Client: The starting design is a 64-residue minibinder against an Amphi-Trp domain-containing protein from Haloplanus.

Target: MSIQTLSPADQKRQSALAAMPPIERTETDGELRVTHGFRGVNPEQAIRYLEALGGTKVDDRTVEGAGWDARLSTRVVPVGPSYRLTEVRITWTGDPAAVESVVLRFRLKAFRAPG

Starting design: SNFSEREVERMLFGILRGVRALPSSADARRFFEAQYALFQRRFPAVPDVAAELRETFEDIMRGR

Here is the predicted structure of the unmutated complex.
């Protein structure tokens, strides 16, 4: 019988990904704004995911799609004494249905990524 | 719309987190299949989301 477990560092990384900061969500005048942080992806990967979801890169921090736009920022998050993660923060704005859809699909892509 | 979408997201990611918490592939698949059936019954109006949930599960299992 064998037991397969993540290494201590991998377990800590998975815990940090699960303990993501609170996400801003506001809807005003028929426009939805969602901010969500993602750990375990880098900005280039995030842009590629947004492009795969129908977005067009405008610059290194901005992707626009049908009924939505996304603006990215990054920071390094310490998750242990000798371990760091990149957090990409993405703010989507646009039509509520379009934003809800792209946010969910992006979250699924980010969940699949090794992290 | 808000209530239903939040409940869909809560259950969907709850299932995926549960799968990752079960290191045994047999246990993870058994858990997933039971939860997936409940998800489909509870949210029959979003078959595209259900399909994405299963695709994500299968990707996780392939990475083991």
């Amino acid at each position: 019988m064998s037991i397969q477990t993540l290494s201590p560092a991998d377990q800590k990384r998975q815990s940090a990904l699960a303990a993501m900061p609170p996400i801003e969500r506001t809807e005003t005048d028929g426009e939805l704004r969602v901010t969500h942080g993602f750990r375990g992806v880098n900005p280039e990967q995030a842009i590629r995911y947004l492009e795969a979801l129908g977005g067009t890169k405008v610059d290194d921090r901005t992707v626009e799609g049908a009924g939505w736009d996304a603006r990215l920022s990054t920071r390094v998050v310490p998750v242990g004494p000798s371990y760091r993660l990149t957090e990409v923060r993405i703010t989507w704005t646009g039509d509520p249905a379009a934003v809800e859809s792209v946010v969910l699909r992006f979250r699924l892509k980010a969940f699949r990524a090794p992290g | 719309s808000n209530f239903s979408e939040r409940e869909v997201e809560r259950m969907l990611f709850g299932i995926l987190r549960g799968v990752r918490a079960l290191p045994s592939s047999a246990d993870a698949r058994r858990f997933f299949e039971a939860q997936y059936a409940l998800f489909q019954r509870r949210f029959p109006a979003v078959p595209d989301v259900a399909a994405e949930l299963r695709e994500t599960f299968e990707d996780i299992m392939r990475g083991r």

How does it sit?

Consultant: Every structure and binding effect here is computed, not measured. Binder helices 1 and 3 lie against a target helix. The binder's F13 rests on target L104, R107, L108 and F111, while its L16, R20 and I60 also meet F111. Binder E9, E52 and D59 form salt bridges with target R107, R105 and R112, respectively. Each trial is compared with the reference, the best design so far.

Client: Do E to I at position 9 and E to Q at position 52 bring about stronger predicted binding?

Consultant: No, predicted binding weakens. Neither new side chain can keep the salt bridges to target R107 and R105. That may be the cost, but no reliable pose emerges, and the substitutions cannot be judged separately.

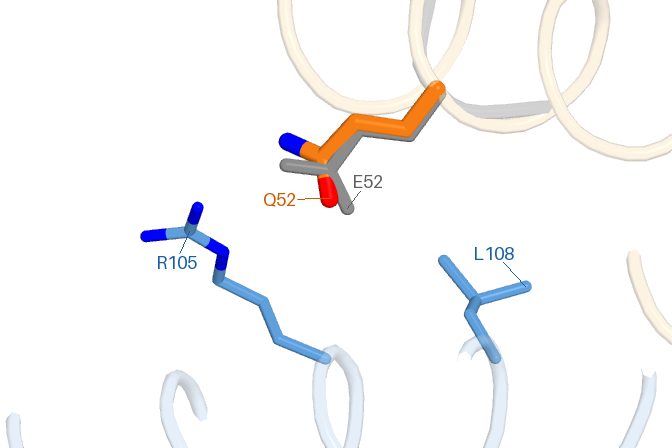
E to Q at position 52, overlaid on the earlier pose by target R105 and L108, with the old side chain gray, the new orange and the target blue. The close-ups each come from a single predicted structure, whose polar contacts are dashed; some don't hold up in repeat predictions, and the text doesn't count them.

Client: Is modelled binding enhanced by F to D at position 13 with D to Y at position 59?

Consultant: No, it is predicted to diminish. The binder gives up its central ring and the acid paired with target R112. Either could matter, and the variant cannot be placed with confidence.

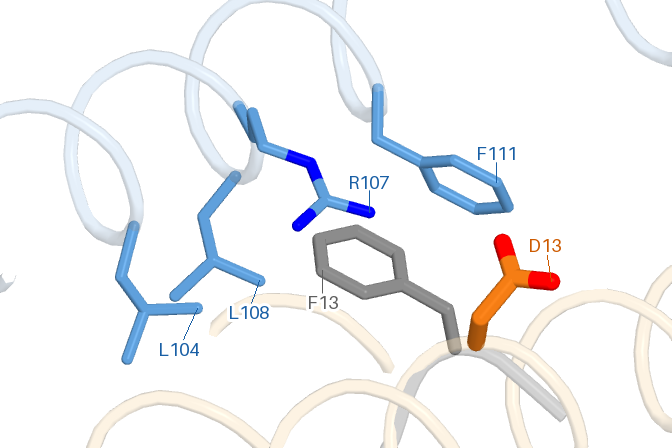
F to D at position 13, overlaid on the earlier pose by target L104, R107, L108 and F111.

Client: Does F to E at position 13 impair predicted binding?

Consultant: Yes, modelled binding is impaired. The pose is uncertain, but a charged group probably suits the greasy patch of target L104, L108 and F111 less than the ring does.

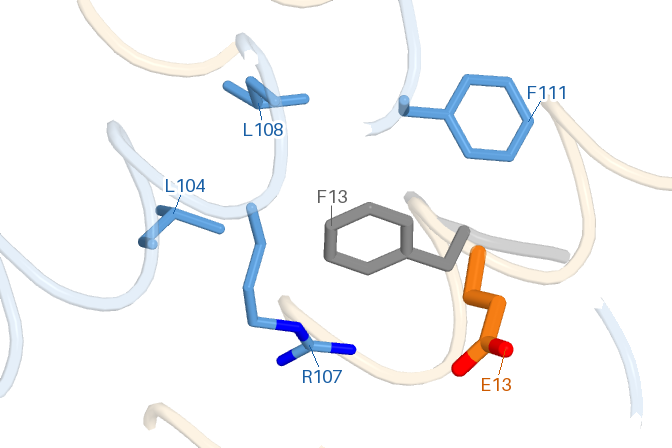
F to E at position 13, overlaid on the earlier pose by target L104, R107, L108 and F111.

Client: Do R to E at position 20 and D to E at position 59 strengthen computed binding?

Consultant: No, computed binding weakens. In the reference, binder R20 hydrogen-bonds to the backbone of target F111, and binder D59 pairs with target R112. Glutamate cannot donate that hydrogen bond, but with paired substitutions and no dependable pose, the cause stays open.

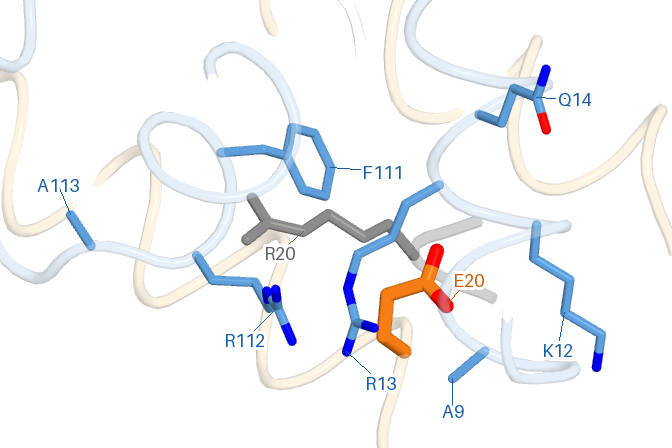
R to E at position 20, near target F111, R112 and A113.

Client: Is predicted binding enhanced by T to V at position 56?

Consultant: Yes, it is enhanced in the prediction, and this becomes the reference. Threonine hydrogen-bonds to target R112; valine lies against both R112 and L108, so added nonpolar contact may help. Binder E9 and L12 also gain packing, while binder F13 and V49 leave target L104.

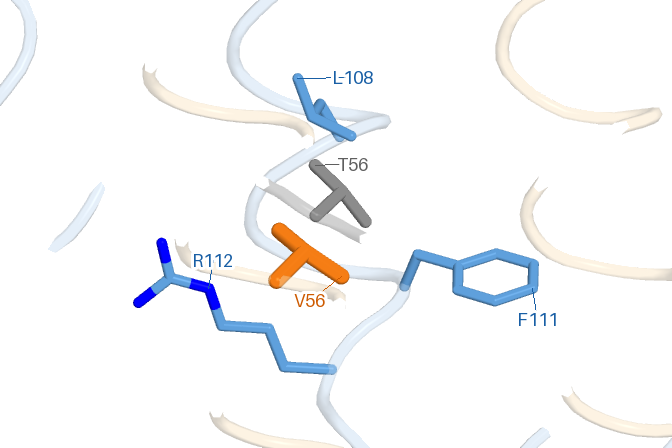
T to V at position 56, near target L108, F111 and R112.

Client: Does E to N at position 5 impair modelled binding?

Consultant: Yes, predicted binding is severely impaired. Binder E5 sits near the like-charged target E100, so a neutral residue might seem helpful. No trustworthy pose results, and the contacts do not explain the loss.

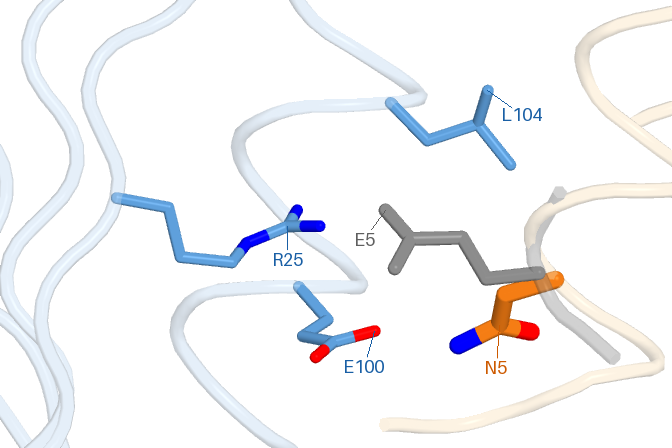
E to N at position 5, overlaid on the earlier pose by target R25, E100 and L104.

Client: Does E to Q at position 5 give stronger predicted binding?

Consultant: No, it is expected to weaken. Glutamine keeps glutamate's length without its charge, yet the pose is again unresolved. Removing repulsion from target E100 is apparently not enough.

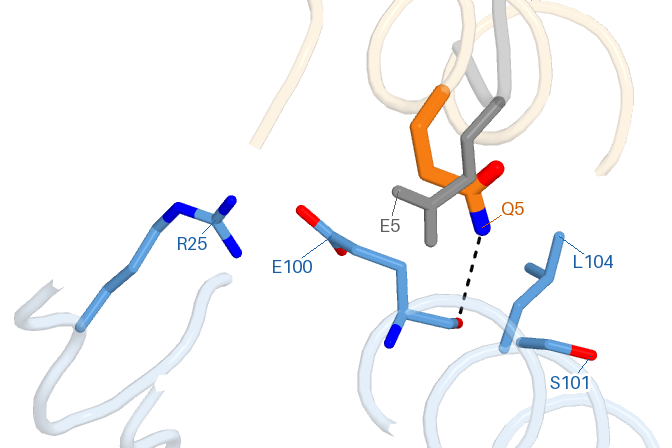
E to Q at position 5, near target R25, E100, S101 and L104.

Client: Is computed binding enhanced by L to A at position 12 with V to T at position 56?

Consultant: Yes, computed binding is greatly enhanced, and both are carried forward. Binder L12 presses on target L108, whereas alanine only grazes it. The pose shifts: binder T56 hydrogen-bonds to the L108 backbone, binder F13 and V49 regain target L104, and binder E52 meets target R105. With threonine restored, only A12 distinguishes this design from the start, which suggests the smaller residue lets the helices seat better.

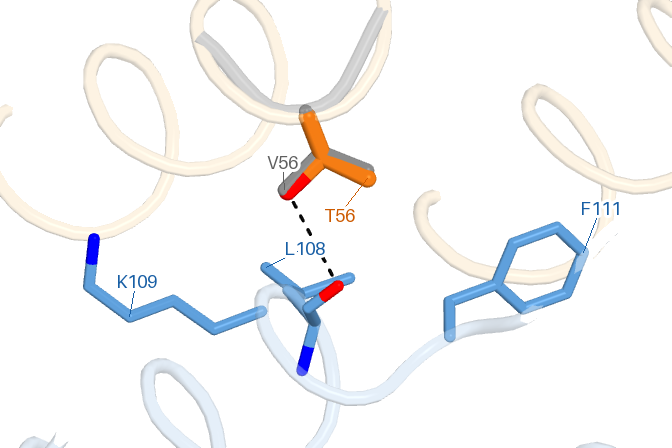
V to T at position 56, near target L108, K109 and F111.

Client: Does R to E at position 17 impair predicted binding?

Consultant: Yes, modelled binding suffers. Both side chains touch target F111, so the contacts offer no clear reason. An extra acid may be unwelcome beside that ring.

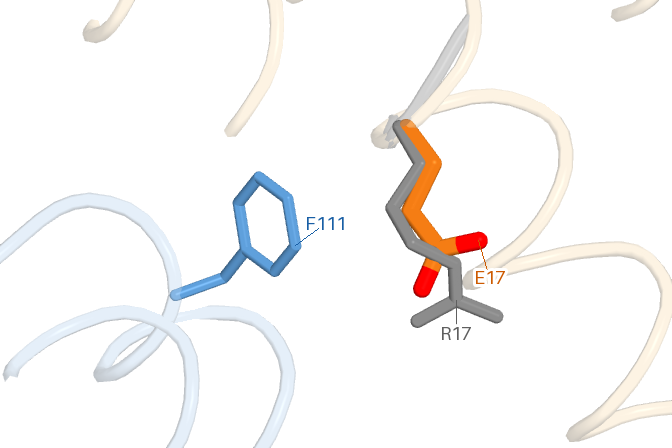
R to E at position 17, beside target F111.

Client: Does F to W at position 13 bring about stronger modelled binding?

Consultant: No, predicted binding weakens sharply. Phenylalanine fits among target L104, R107, L108 and F111, while tryptophan yields no settled pose. The larger ring may not fit there.

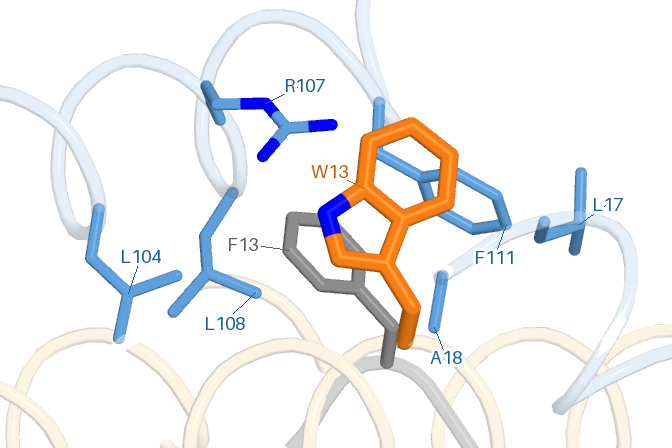
F to W at position 13, near target L104, R107, L108 and F111.

Client: Is predicted binding enhanced by G to A at position 14 with R to K at position 20?

Consultant: No, it is predicted to be essentially unaltered, so the reference stays. Position 14 makes no lasting target contact either way. Binder R20 only brushes target R112 and P114; lysine lies on target F111 and hydrogen-bonds to its backbone, with no net benefit for the pair.

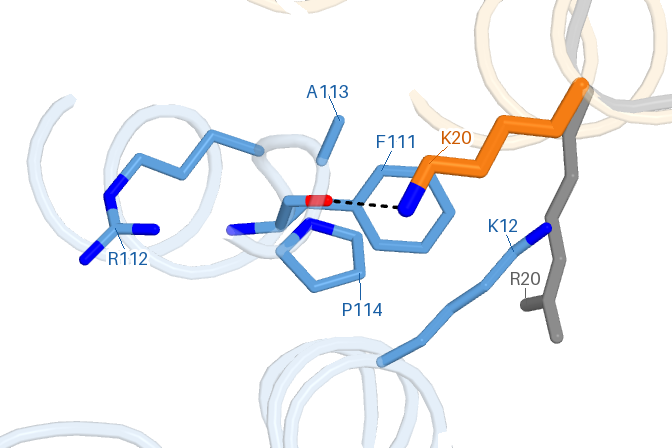
R to K at position 20, near target F111, R112 and P114.

Client: Does R to W at position 20 impair computed binding?

Consultant: Yes, computed binding is badly impaired. Tryptophan settles against target Q14 and F111, contacts that do not explain the drop. Perhaps this edge prefers a flexible, positive side chain.

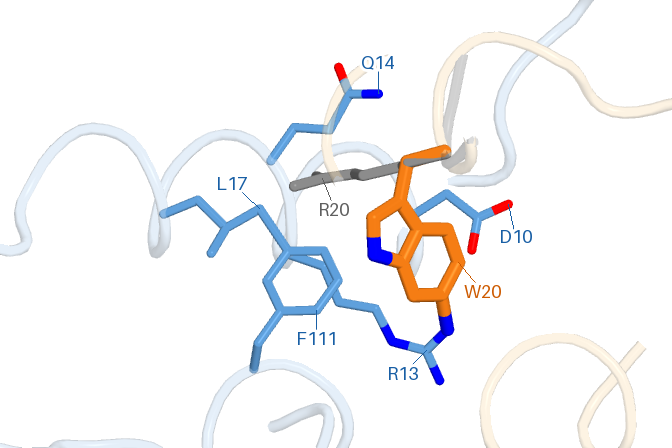
R to W at position 20, near target Q14 and F111.

Client: Does E to Q at position 9 strengthen predicted binding?

Consultant: No, modelled binding weakens. Contact with target L104 remains, but the salt bridge to target R107 becomes a hydrogen bond. That may be a poor trade for a polar residue, even though binder R20 gains a hydrogen bond to the backbone of target R112.

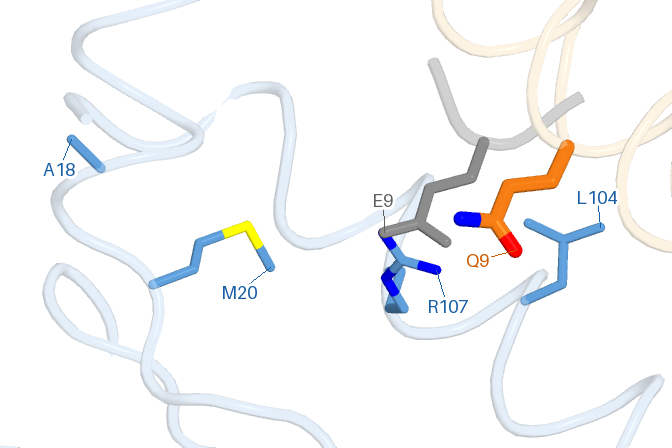
E to Q at position 9, near target L104 and R107.

Client: Is modelled binding enhanced by Q to E at position 35?

Consultant: No, predicted binding is diminished. This position is on binder helix 2, and neither residue steadily touches the target, so the contacts leave the result unexplained.

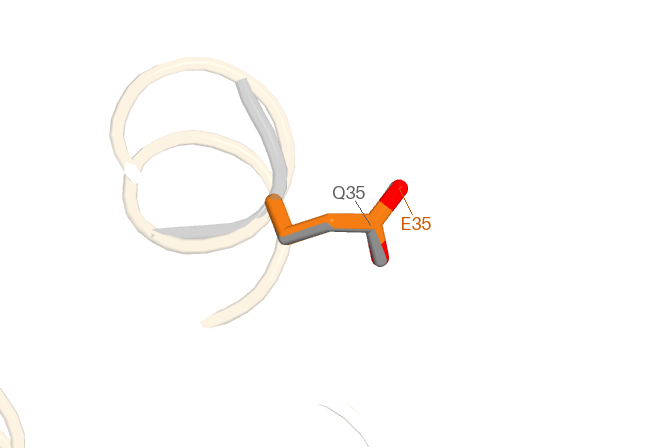
Q to E at position 35, with no target residue close enough to draw.

Client: Does E to W at position 5 impair predicted binding?

Consultant: No, it improves predicted binding and becomes the reference. Tryptophan removes the like charge beside target E100 and covers both E100 and S101, while binder V8 gains target L104. Since the neutral amides fare poorly, the broad ring probably matters more than neutrality.

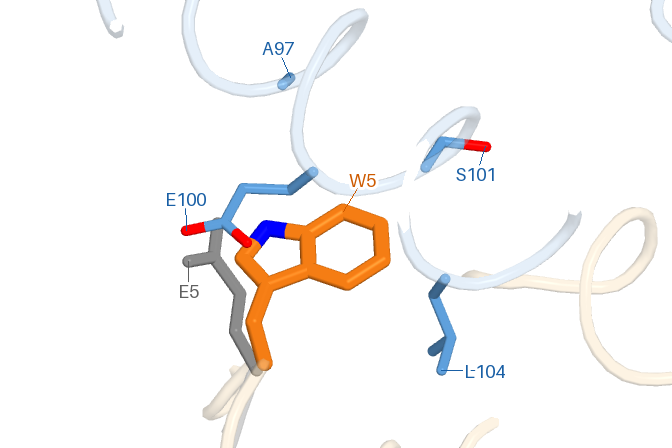
E to W at position 5, near target A97, E100, S101 and L104.

Client: Does D to E at position 48 bring about stronger computed binding?

Consultant: No, computed binding about matches the reference, which is retained. Both acids, on binder helix 3, hydrogen-bond to target S101 and touch target R105. The salt bridge to R105 disappears at no evident cost.

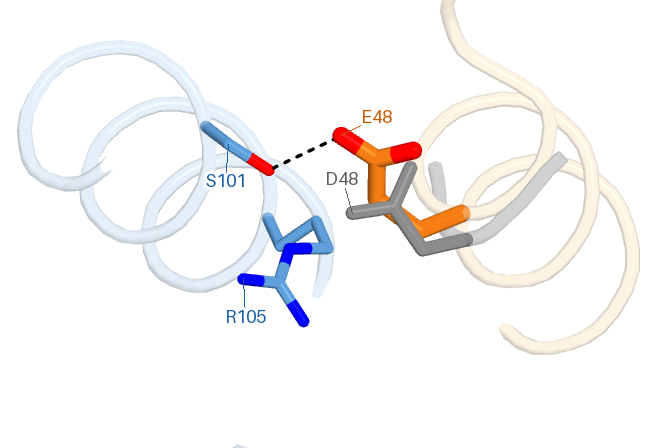
D to E at position 48, near target S101 and R105.

Client: Is predicted binding enhanced by E to V at position 9 with L to Q at position 16?

Consultant: No, modelled binding is essentially unchanged, and neither is kept. Valine retains target L104 but loses the bridge to target R107. Glutamine trades target F111 for contact with R112 and a hydrogen bond to the L108 backbone. Neighboring contacts rearrange too, so gains and losses may cancel.

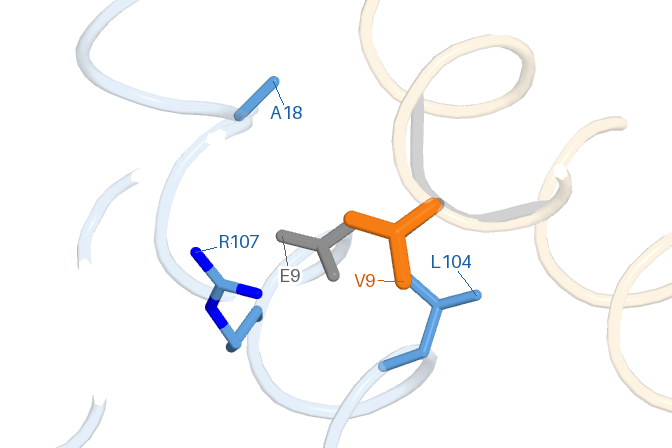
E to V at position 9, near target A18, L104 and R107.

Client: Does V to Y at position 49 impair modelled binding?

Consultant: Yes, predicted binding is heavily impaired. Valine touches target L104, and tyrosine reaches L108 as well. However, binder W5 moves from target E100 and S101 to L104, which binder V8 loses. The bulk seems to disturb neighboring packing.

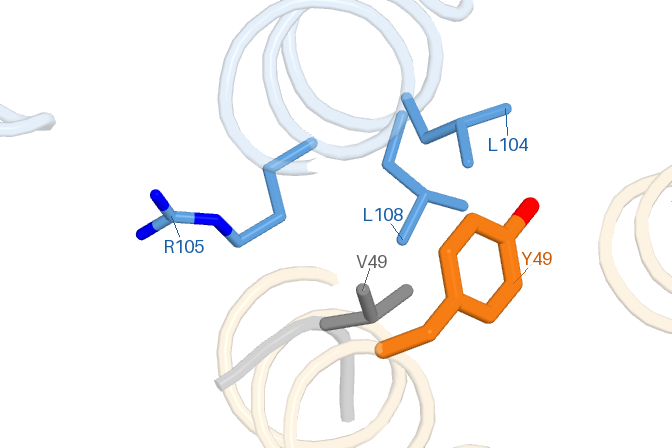
V to Y at position 49, near target L104, R105 and L108.

Client: Does W to R at position 5 give stronger predicted binding?

Consultant: No, computed binding weakens. Arginine still touches target E100, but loses S101 and approaches the like-charged target R25. Binder V8 also leaves target L104. Repulsion and reduced packing may both contribute.

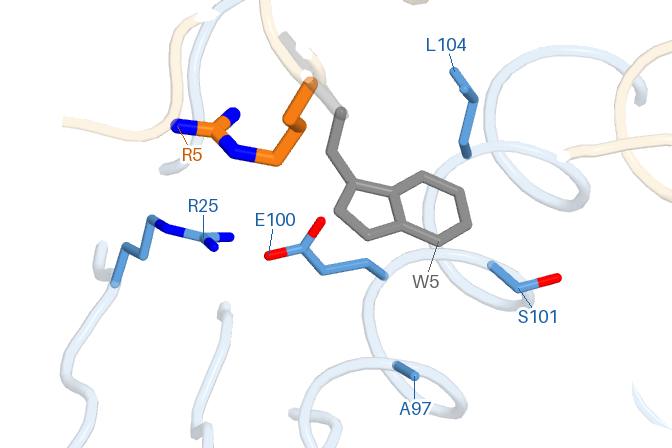
W to R at position 5, near target R25, E100 and S101.

Client: Which design ranks best overall?

Consultant: The one carrying E to W at position 5 and L to A at position 12. It is predicted to bind far better than the start, with a confidently modelled interface.

Final design: SNFSWREVERMAFGILRGVRALPSSADARRFFEAQYALFQRRFPAVPDVAAELRETFEDIMRGR

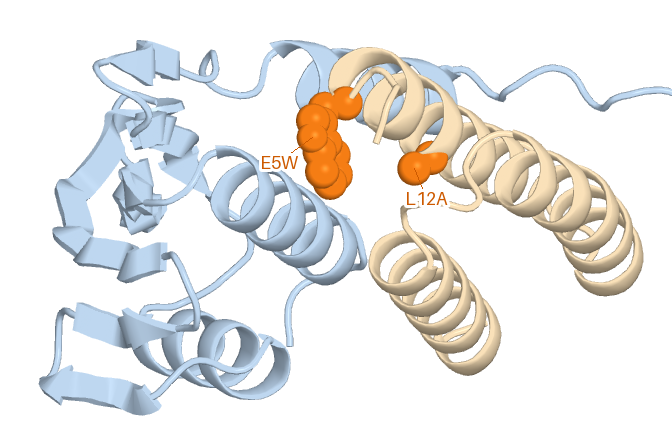
The final complex, with the target pale blue, the binder pale orange and the substituted binder residues W5 and A12 as orange spheres.

Client: What does this target want from a binder?

Consultant: The predictions favor a closely fitted nonpolar core over target L104, L108 and F111. Binder F13 is central, supported by V8, L16, V49, L53 and I60, with a small alanine at position 12. At one end they favor tryptophan at position 5 across target E100 and S101; at the other, long positive side chains at positions 17 and 20 beside target F111.

Around that core, binder E9 pairs with target R107, binder D48 with target R105, binder E52 and E55 with target K109, and binder D59 with target R112, though not every bridge appears essential. Binder T56 hydrogen-bonds to the target backbone.

The predictions disfavor acids or tryptophan at position 13, tyrosine at 49, tryptophan at 20, amides or arginine at 5, glutamine at 9, and glutamate at 17 or 35. They reward fit more than added bulk or added contacts.